Student: How does the starting design, a 66-residue minibinder, sit on its target, the small peptidoglycan-associated lipoprotein from Bacillaceae?

Target: MKSFRFLLLASFMILTVSCSKTKAADDLMLDSSQKQVIFFTDESDYQNEAPYYDAIIELKKEFPDEMKKMKVITAAKAKKYYSTFELKGCPAILVLHQNRITAKVNGDASKDKIIEPLSKALRTGT

Starting design: SEEIIKIILEEYKNMGDKDYELAYKMYKILLKEEKKDPGNKKIKILIQMFKKKLIEGLKKDSEENQ

Structure prediction before any mutation:
């Protein structure tokens, strides 16, 4: 009886730790059954994020349904997600599917270095 | 560069909230103009205005997904 209760408590604690990424992202209201693009941008860094916007505009043409669901998070709100998504800061863009990061680009990158991994993640059926 | 700034200001006033592609085109033009005229405070202000409009437009495009 007592060892069974401790096993249940330990299992509960392990489960809560394992869900920390999904719980930290709960206020994003994500649907894990859908591919979710998330873009992190710093509105005060107006000179260094242009390749990400070039990439987003092209990706919206190729993947209009998926990119229409894109969430845009500005720097003040983005800080609480840096640990959750293993980000160094803005800019960053990622794709989530089934509670997994299936593509991530963070920091300095060319347009093509952003489009290539995101296109691959968005093209994949499941 | 003052003439281009005047034209861009008129585009800003006429721009709709969902015109994120136009906002980005103006943003890119202003980044190029800033390189030609570094330290121009009007250009820096305009870059910030258009980046805010670009971000707002991208958010509104996503929020209308129902």

Tutor: All structures and outcomes here are computed predictions, not measurements. The binder uses its second and third helices. Its Tyr24, Lys51, Leu54 and Leu58 gather around target Tyr53, which lies in a helix. Binder Tyr27, Leu31, Glu34, Ile47 and Gln48 meet the target loop carrying Tyr46 and Gln47, while binder Lys28, Lys51 and Asp61 form salt bridges to the target.

Student: The first round is Q48R, in the third helix, where Gln48 rests against target Tyr46. Is the variant predicted to bind less or more avidly?

Tutor: About equally avidly, so the starting design remains the running best. Arg48 still meets target Tyr46, suggesting that either long side chain can lie against the ring.

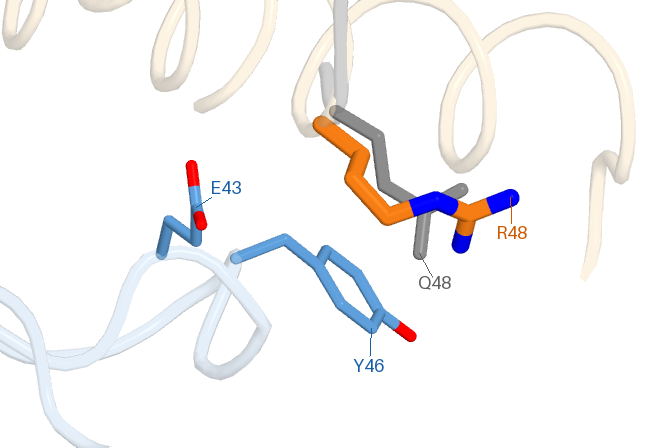
Q48R is shown with target Glu43 and Tyr46, with the old side chain gray, the new one orange and target residues blue. These views use one predicted model apiece and draw its polar contacts as dashes; the text counts only contacts that most of the models share.

Student: Further along that helix, Leu58 touches target Tyr53 and Lys60. What is the net effect of L58G?

Tutor: A large loss in predicted binding, with no reliable placement of the binder. Glycine removes the hydrophobic side chain and tends to loosen helices, and either could contribute.

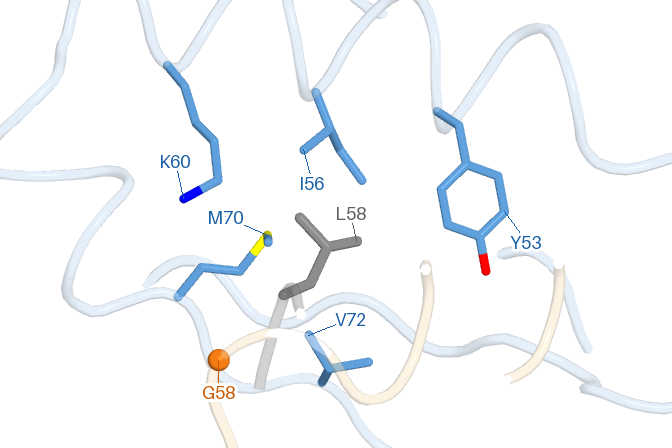
L58G is overlaid on the earlier design's pose, beside target Tyr53, Ile56, Lys60, Met70 and Val72.

Student: Asn65, at that helix's end, leans on target Lys68. Would you tag N65T better, worse or a tie?

Tutor: A predicted tie, so it is not kept. Thr65 holds the same contact, and binder Lys44 gains a hydrogen bond to target Tyr46 without evident benefit. Either small polar residue seems adequate here.

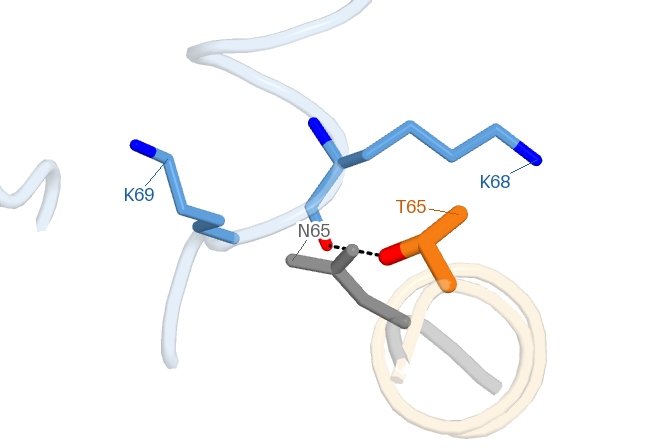
N65T is shown near target Lys68 and Lys69.

Student: L31A+L58Y changes Leu31, which touches target Gln47 from the second helix, and Leu58, against target Tyr53 and Lys60. Less avid or more?

Tutor: Far less avid, by prediction, and no dependable binding arrangement emerges. Tyrosine may crowd a leucine-sized space, or alanine may leave a gap, but their effects cannot be separated.

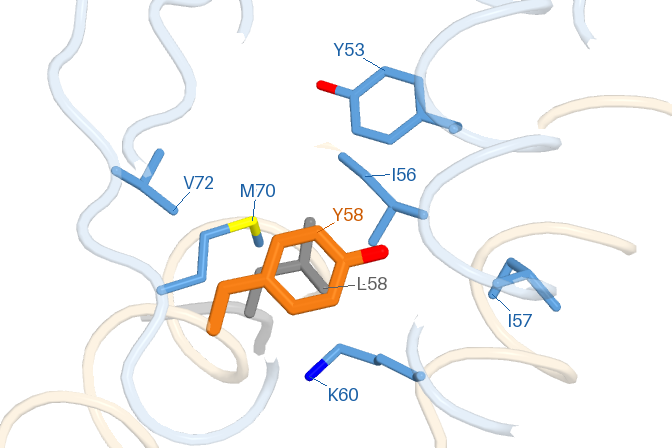
L58Y is shown among target Tyr53, Ile56, Ile57, Lys60, Met70 and Val72.

Student: In the second helix, Tyr24 contacts target Tyr53, Asp54 and Ile57, hydrogen bonding to the aspartate. What does Y24M do on balance?

Tutor: It gives a net gain in predicted binding and becomes the running best. Met24 gives up the hydrogen bond and nestles against target Ala50, Tyr53 and Ile57. Binder Ile55 also reaches target Tyr53, and binder Leu58 reaches target Ile56. A flexible, nonpolar chain probably fits this largely hydrophobic patch better than a rigid ring.

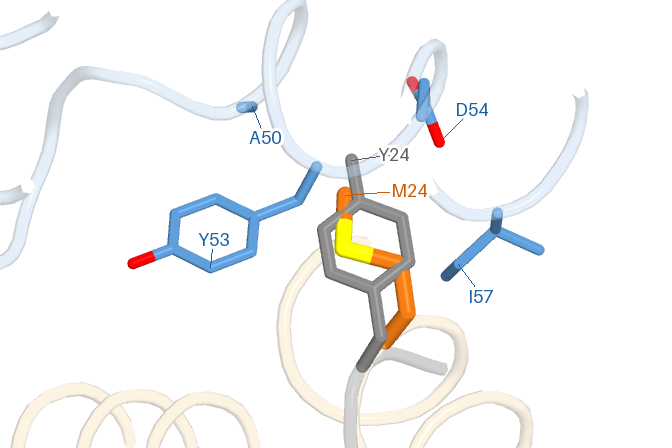
Y24M is shown with target Ala50, Tyr53, Asp54 and Ile57.

Student: Lys52, in the third helix, has no lasting contact with the target. Is K52N better, worse or a tie?

Tutor: Better in the prediction, so it joins Y24M in the running best. Asn52 only grazes target Glu43, but binder Gln48 gains a hydrogen bond to that residue's backbone, and binder Met24 and Leu58 reach target Asp54 and Met70, respectively. The benefit may be indirect, since the asparagine's own contact explains little.

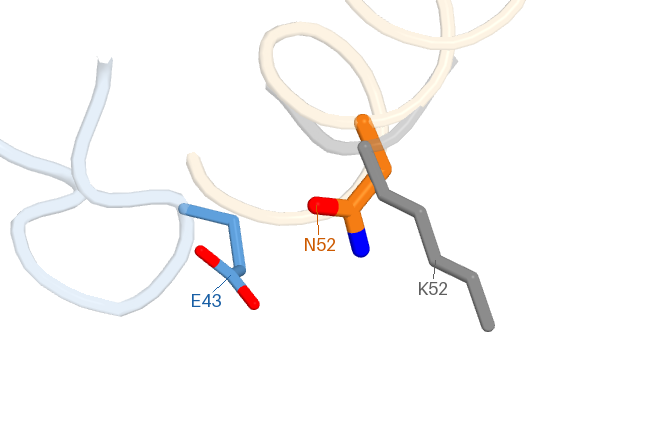
K52N is shown beside target Glu43.

Student: Leu54, in the same helix, presses on target Tyr53. Should L54R bind less or more avidly than the running best?

Tutor: Far less avidly, as modelled. Arg54 keeps that contact and hydrogen bonds to the backbone of target Tyr46, but binder Tyr27 loses its own bond there. Placing a charge among hydrophobic residues probably costs more than the new bond returns.

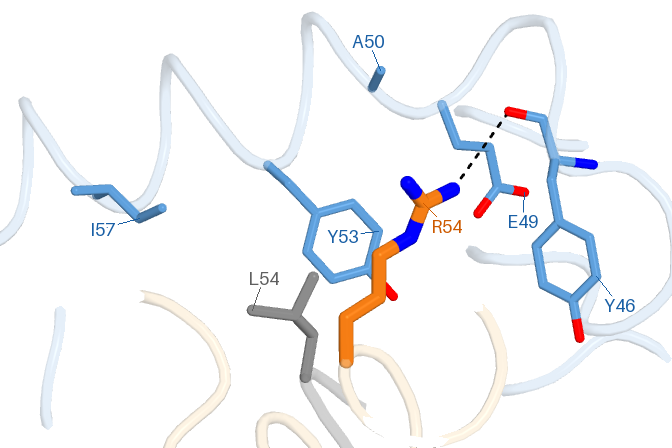
L54R is shown with target Tyr46, Glu49, Ala50, Tyr53 and Ile57.

Student: What is the net effect of L31E, at the leucine that lies against target Gln47?

Tutor: A large predicted loss. Glu31 merely brushes target Ala50. Binder Tyr27 loses a hydrogen bond to the backbone of target Asn48, and binder Glu34 no longer packs against target Gln47. A carboxylate seems a poor substitute for nonpolar support beside this acidic loop.

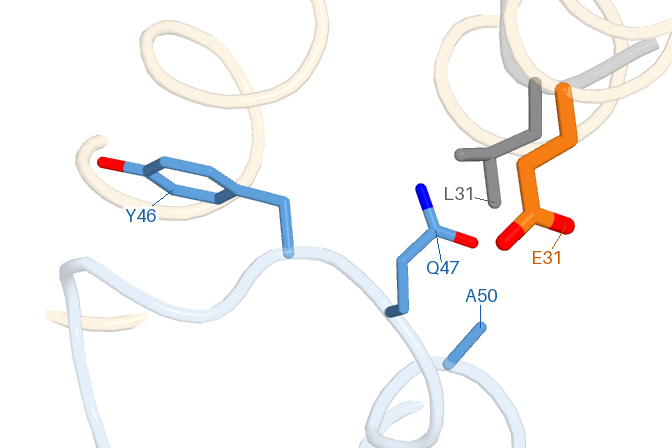
L31E is shown near target Tyr46, Gln47 and Ala50.

Student: L31I+Q66D alters that same neighbor of target Gln47, plus the binder's terminal Gln66, which hydrogen bonds to target Lys71. Which tag applies?

Tutor: Worse, by prediction. Ile31 still touches target Gln47, but binder Glu34 loses its hold on that residue, and Asp66 finds no steady partner. The altered branching, the lost terminal bond or both could be responsible.

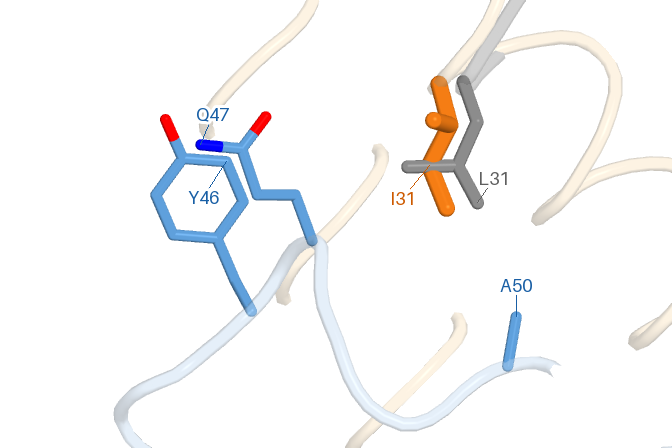
L31I is shown with target Tyr46, Gln47 and Ala50.

Student: In the running best, Lys44 of the third helix lies along target Tyr46. Is K44Y less or more avid?

Tutor: It is predicted to be far less avid. Tyr44 keeps the contact, and binder Leu31 and Glu34 also meet that ring. However, binder Tyr27 and Gln48 lose hydrogen bonds to the backbone of target Asn48 and Glu43. The added bulk may shift how the loop is held.

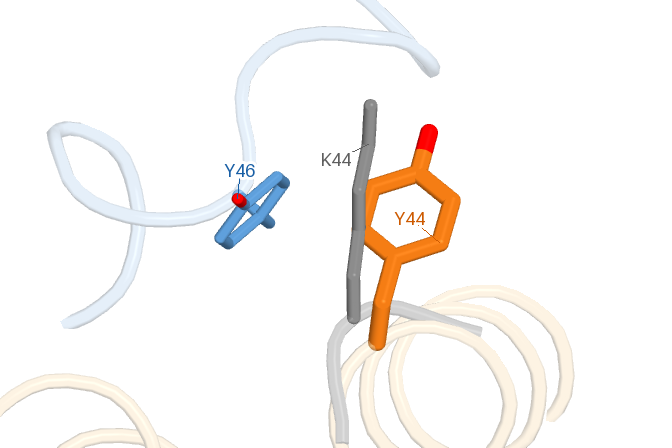
K44Y is shown beside target Tyr46.

Student: Back at Leu54, against target Tyr53, what is the net result of L54M?

Tutor: A net loss in computed binding. Met54 still meets target Tyr53, but binder Leu31 and Glu34 lose their packing against target Gln47. Methionine is nonpolar too, so leucine's shape probably matters.

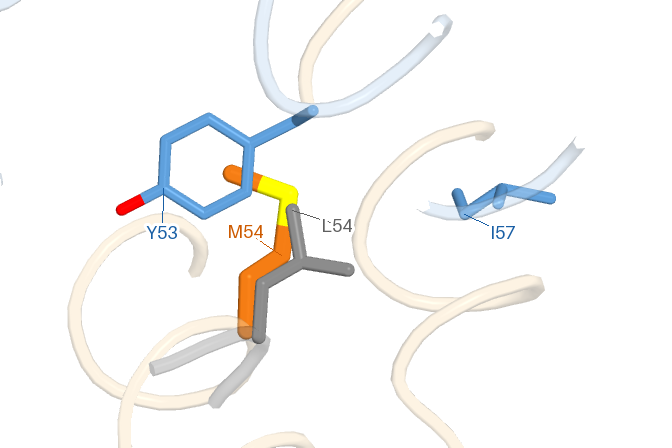
L54M is shown with target Tyr53 and Ile57.

Student: And how would you tag L54Q, at the same contact with target Tyr53?

Tutor: Far worse in the prediction, which yields no trustworthy pose. Glutamine is close to methionine in size, so its polarity probably explains the greater loss.

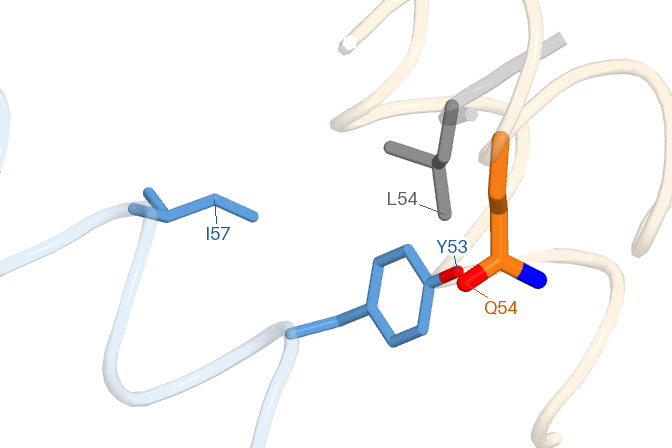
L54Q is shown beside target Tyr53 and Ile57.

Student: L31K+L54F replaces the leucines touching target Gln47 and Tyr53, respectively. Does it bind less or more avidly?

Tutor: Far less avidly, the prediction says. Phe54 reaches target Tyr53 and Ile57, but Lys31 has no stable contact, and binder Tyr27 loses its bonds to the backbone of target Tyr46 and Asn48. Either the charge or the larger ring could be unsettling the fit.

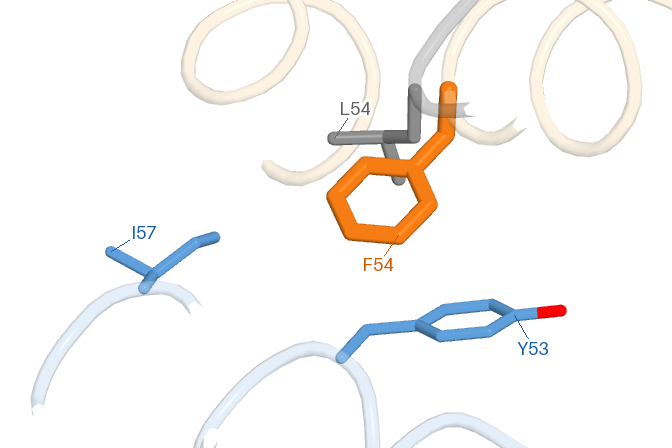
L54F is shown near target Tyr53 and Ile57.

Student: What is the net effect of L31W alone, again replacing the leucine next to target Gln47?

Tutor: A large loss in expected binding. Trp31 spreads across target Tyr46, Gln47 and Asn48, yet binder Tyr27 switches hydrogen bond partners, and binder Tyr20 loses contact with target Lys60. The big ring probably displaces its neighbors, outweighing its wider reach.

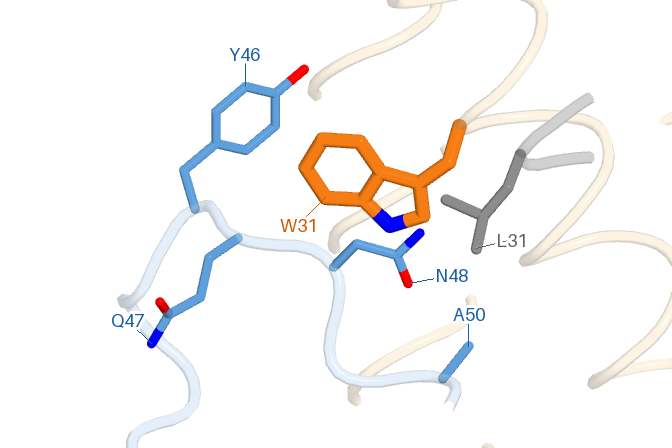
L31W is shown with target Tyr46, Gln47, Asn48 and Ala50.

Student: In the third helix, Ile47 touches target Tyr46, and binder Lys59 touches target Val72. Is I47A+K59E better, worse or a tie?

Tutor: Better, as predicted, and both changes enter the running best. Ala47 and Glu59 retain those partners. Binder Tyr27 and Glu34 now pack against target Tyr46, while binder Lys51 trades that ring for target Asp45. Alanine may give the ring room to settle, and glutamate may suit the target's nearby lysines, but neither change can be credited alone.

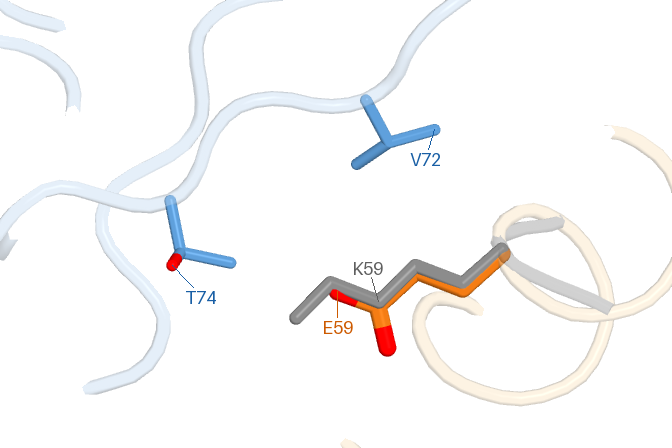
K59E is shown with target Val72 and Thr74.

Student: Binder Met24 now lies against target Ala50, Tyr53, Asp54 and Ile57. Is M24N less or more avid?

Tutor: Far less avid in the prediction, so methionine stays. Asn24 hydrogen bonds to target Asp54 and touches target Ile57, but misses the rest of the patch. The original tyrosine also bonds to that aspartate and also trails methionine, suggesting that nonpolar fit matters more here.

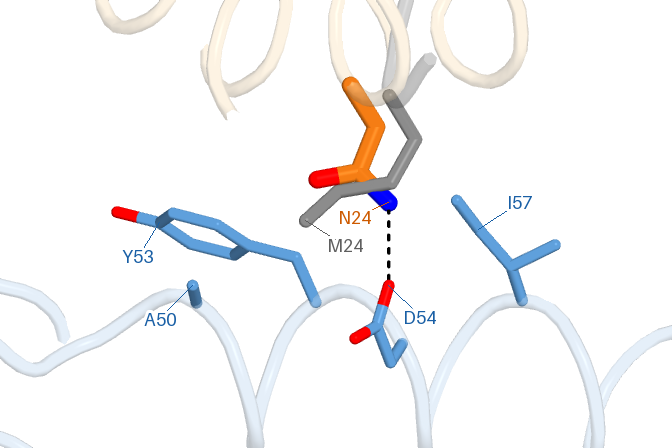
M24N is shown among target Ala50, Tyr53, Asp54 and Ile57.

Student: Which design is best overall?

Tutor: The one carrying Y24M+I47A+K52N+K59E. It is predicted to bind far better than the start, with a confidently modelled interface.

Final design: SEEIIKIILEEYKNMGDKDYELAMKMYKILLKEEKKDPGNKKIKILAQMFKNKLIEGLEKDSEENQ

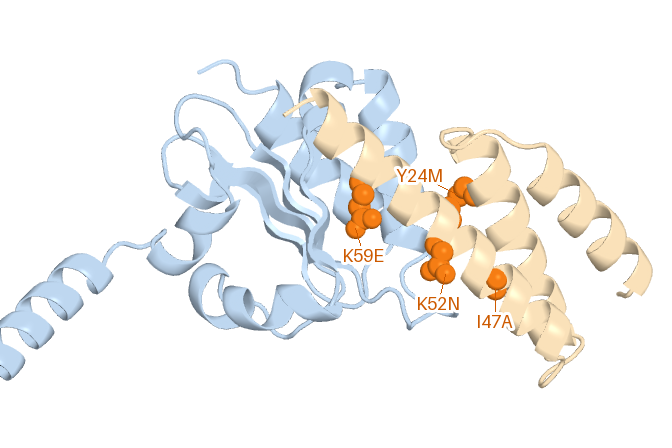
The whole final complex is shown with the target pale blue, the binder pale orange and side chains that differ from the start as orange spheres.

Student: So what does this target want from a binder?

Tutor: The predictions favor well-fitted nonpolar side chains around target Tyr53, Ile56 and Ile57: methionine at binder position 24 and leucines at 54 and 58, alongside Ile55.

At the target's Tyr46 loop, they favor binder Leu31 and Lys44, with Tyr27, Gln48 and Lys51 hydrogen bonding to the target backbone. Binder Asn52 is favored too, as are Ala47 and Glu59 taken together. Salt bridges join binder Glu21, Lys28, Lys51 and Asp61 to target Lys61, Asp54, Glu49 and Lys60, respectively, though no round changes them directly.

On the binder, the predictions argue against polar or charged residues at 54, asparagine at 24, glycine at 58, glutamate or tryptophan at 31, and tyrosine at 44. They favor preserving the hydrophobic fit and the bonds to the loop backbone over adding contacts that disturb either.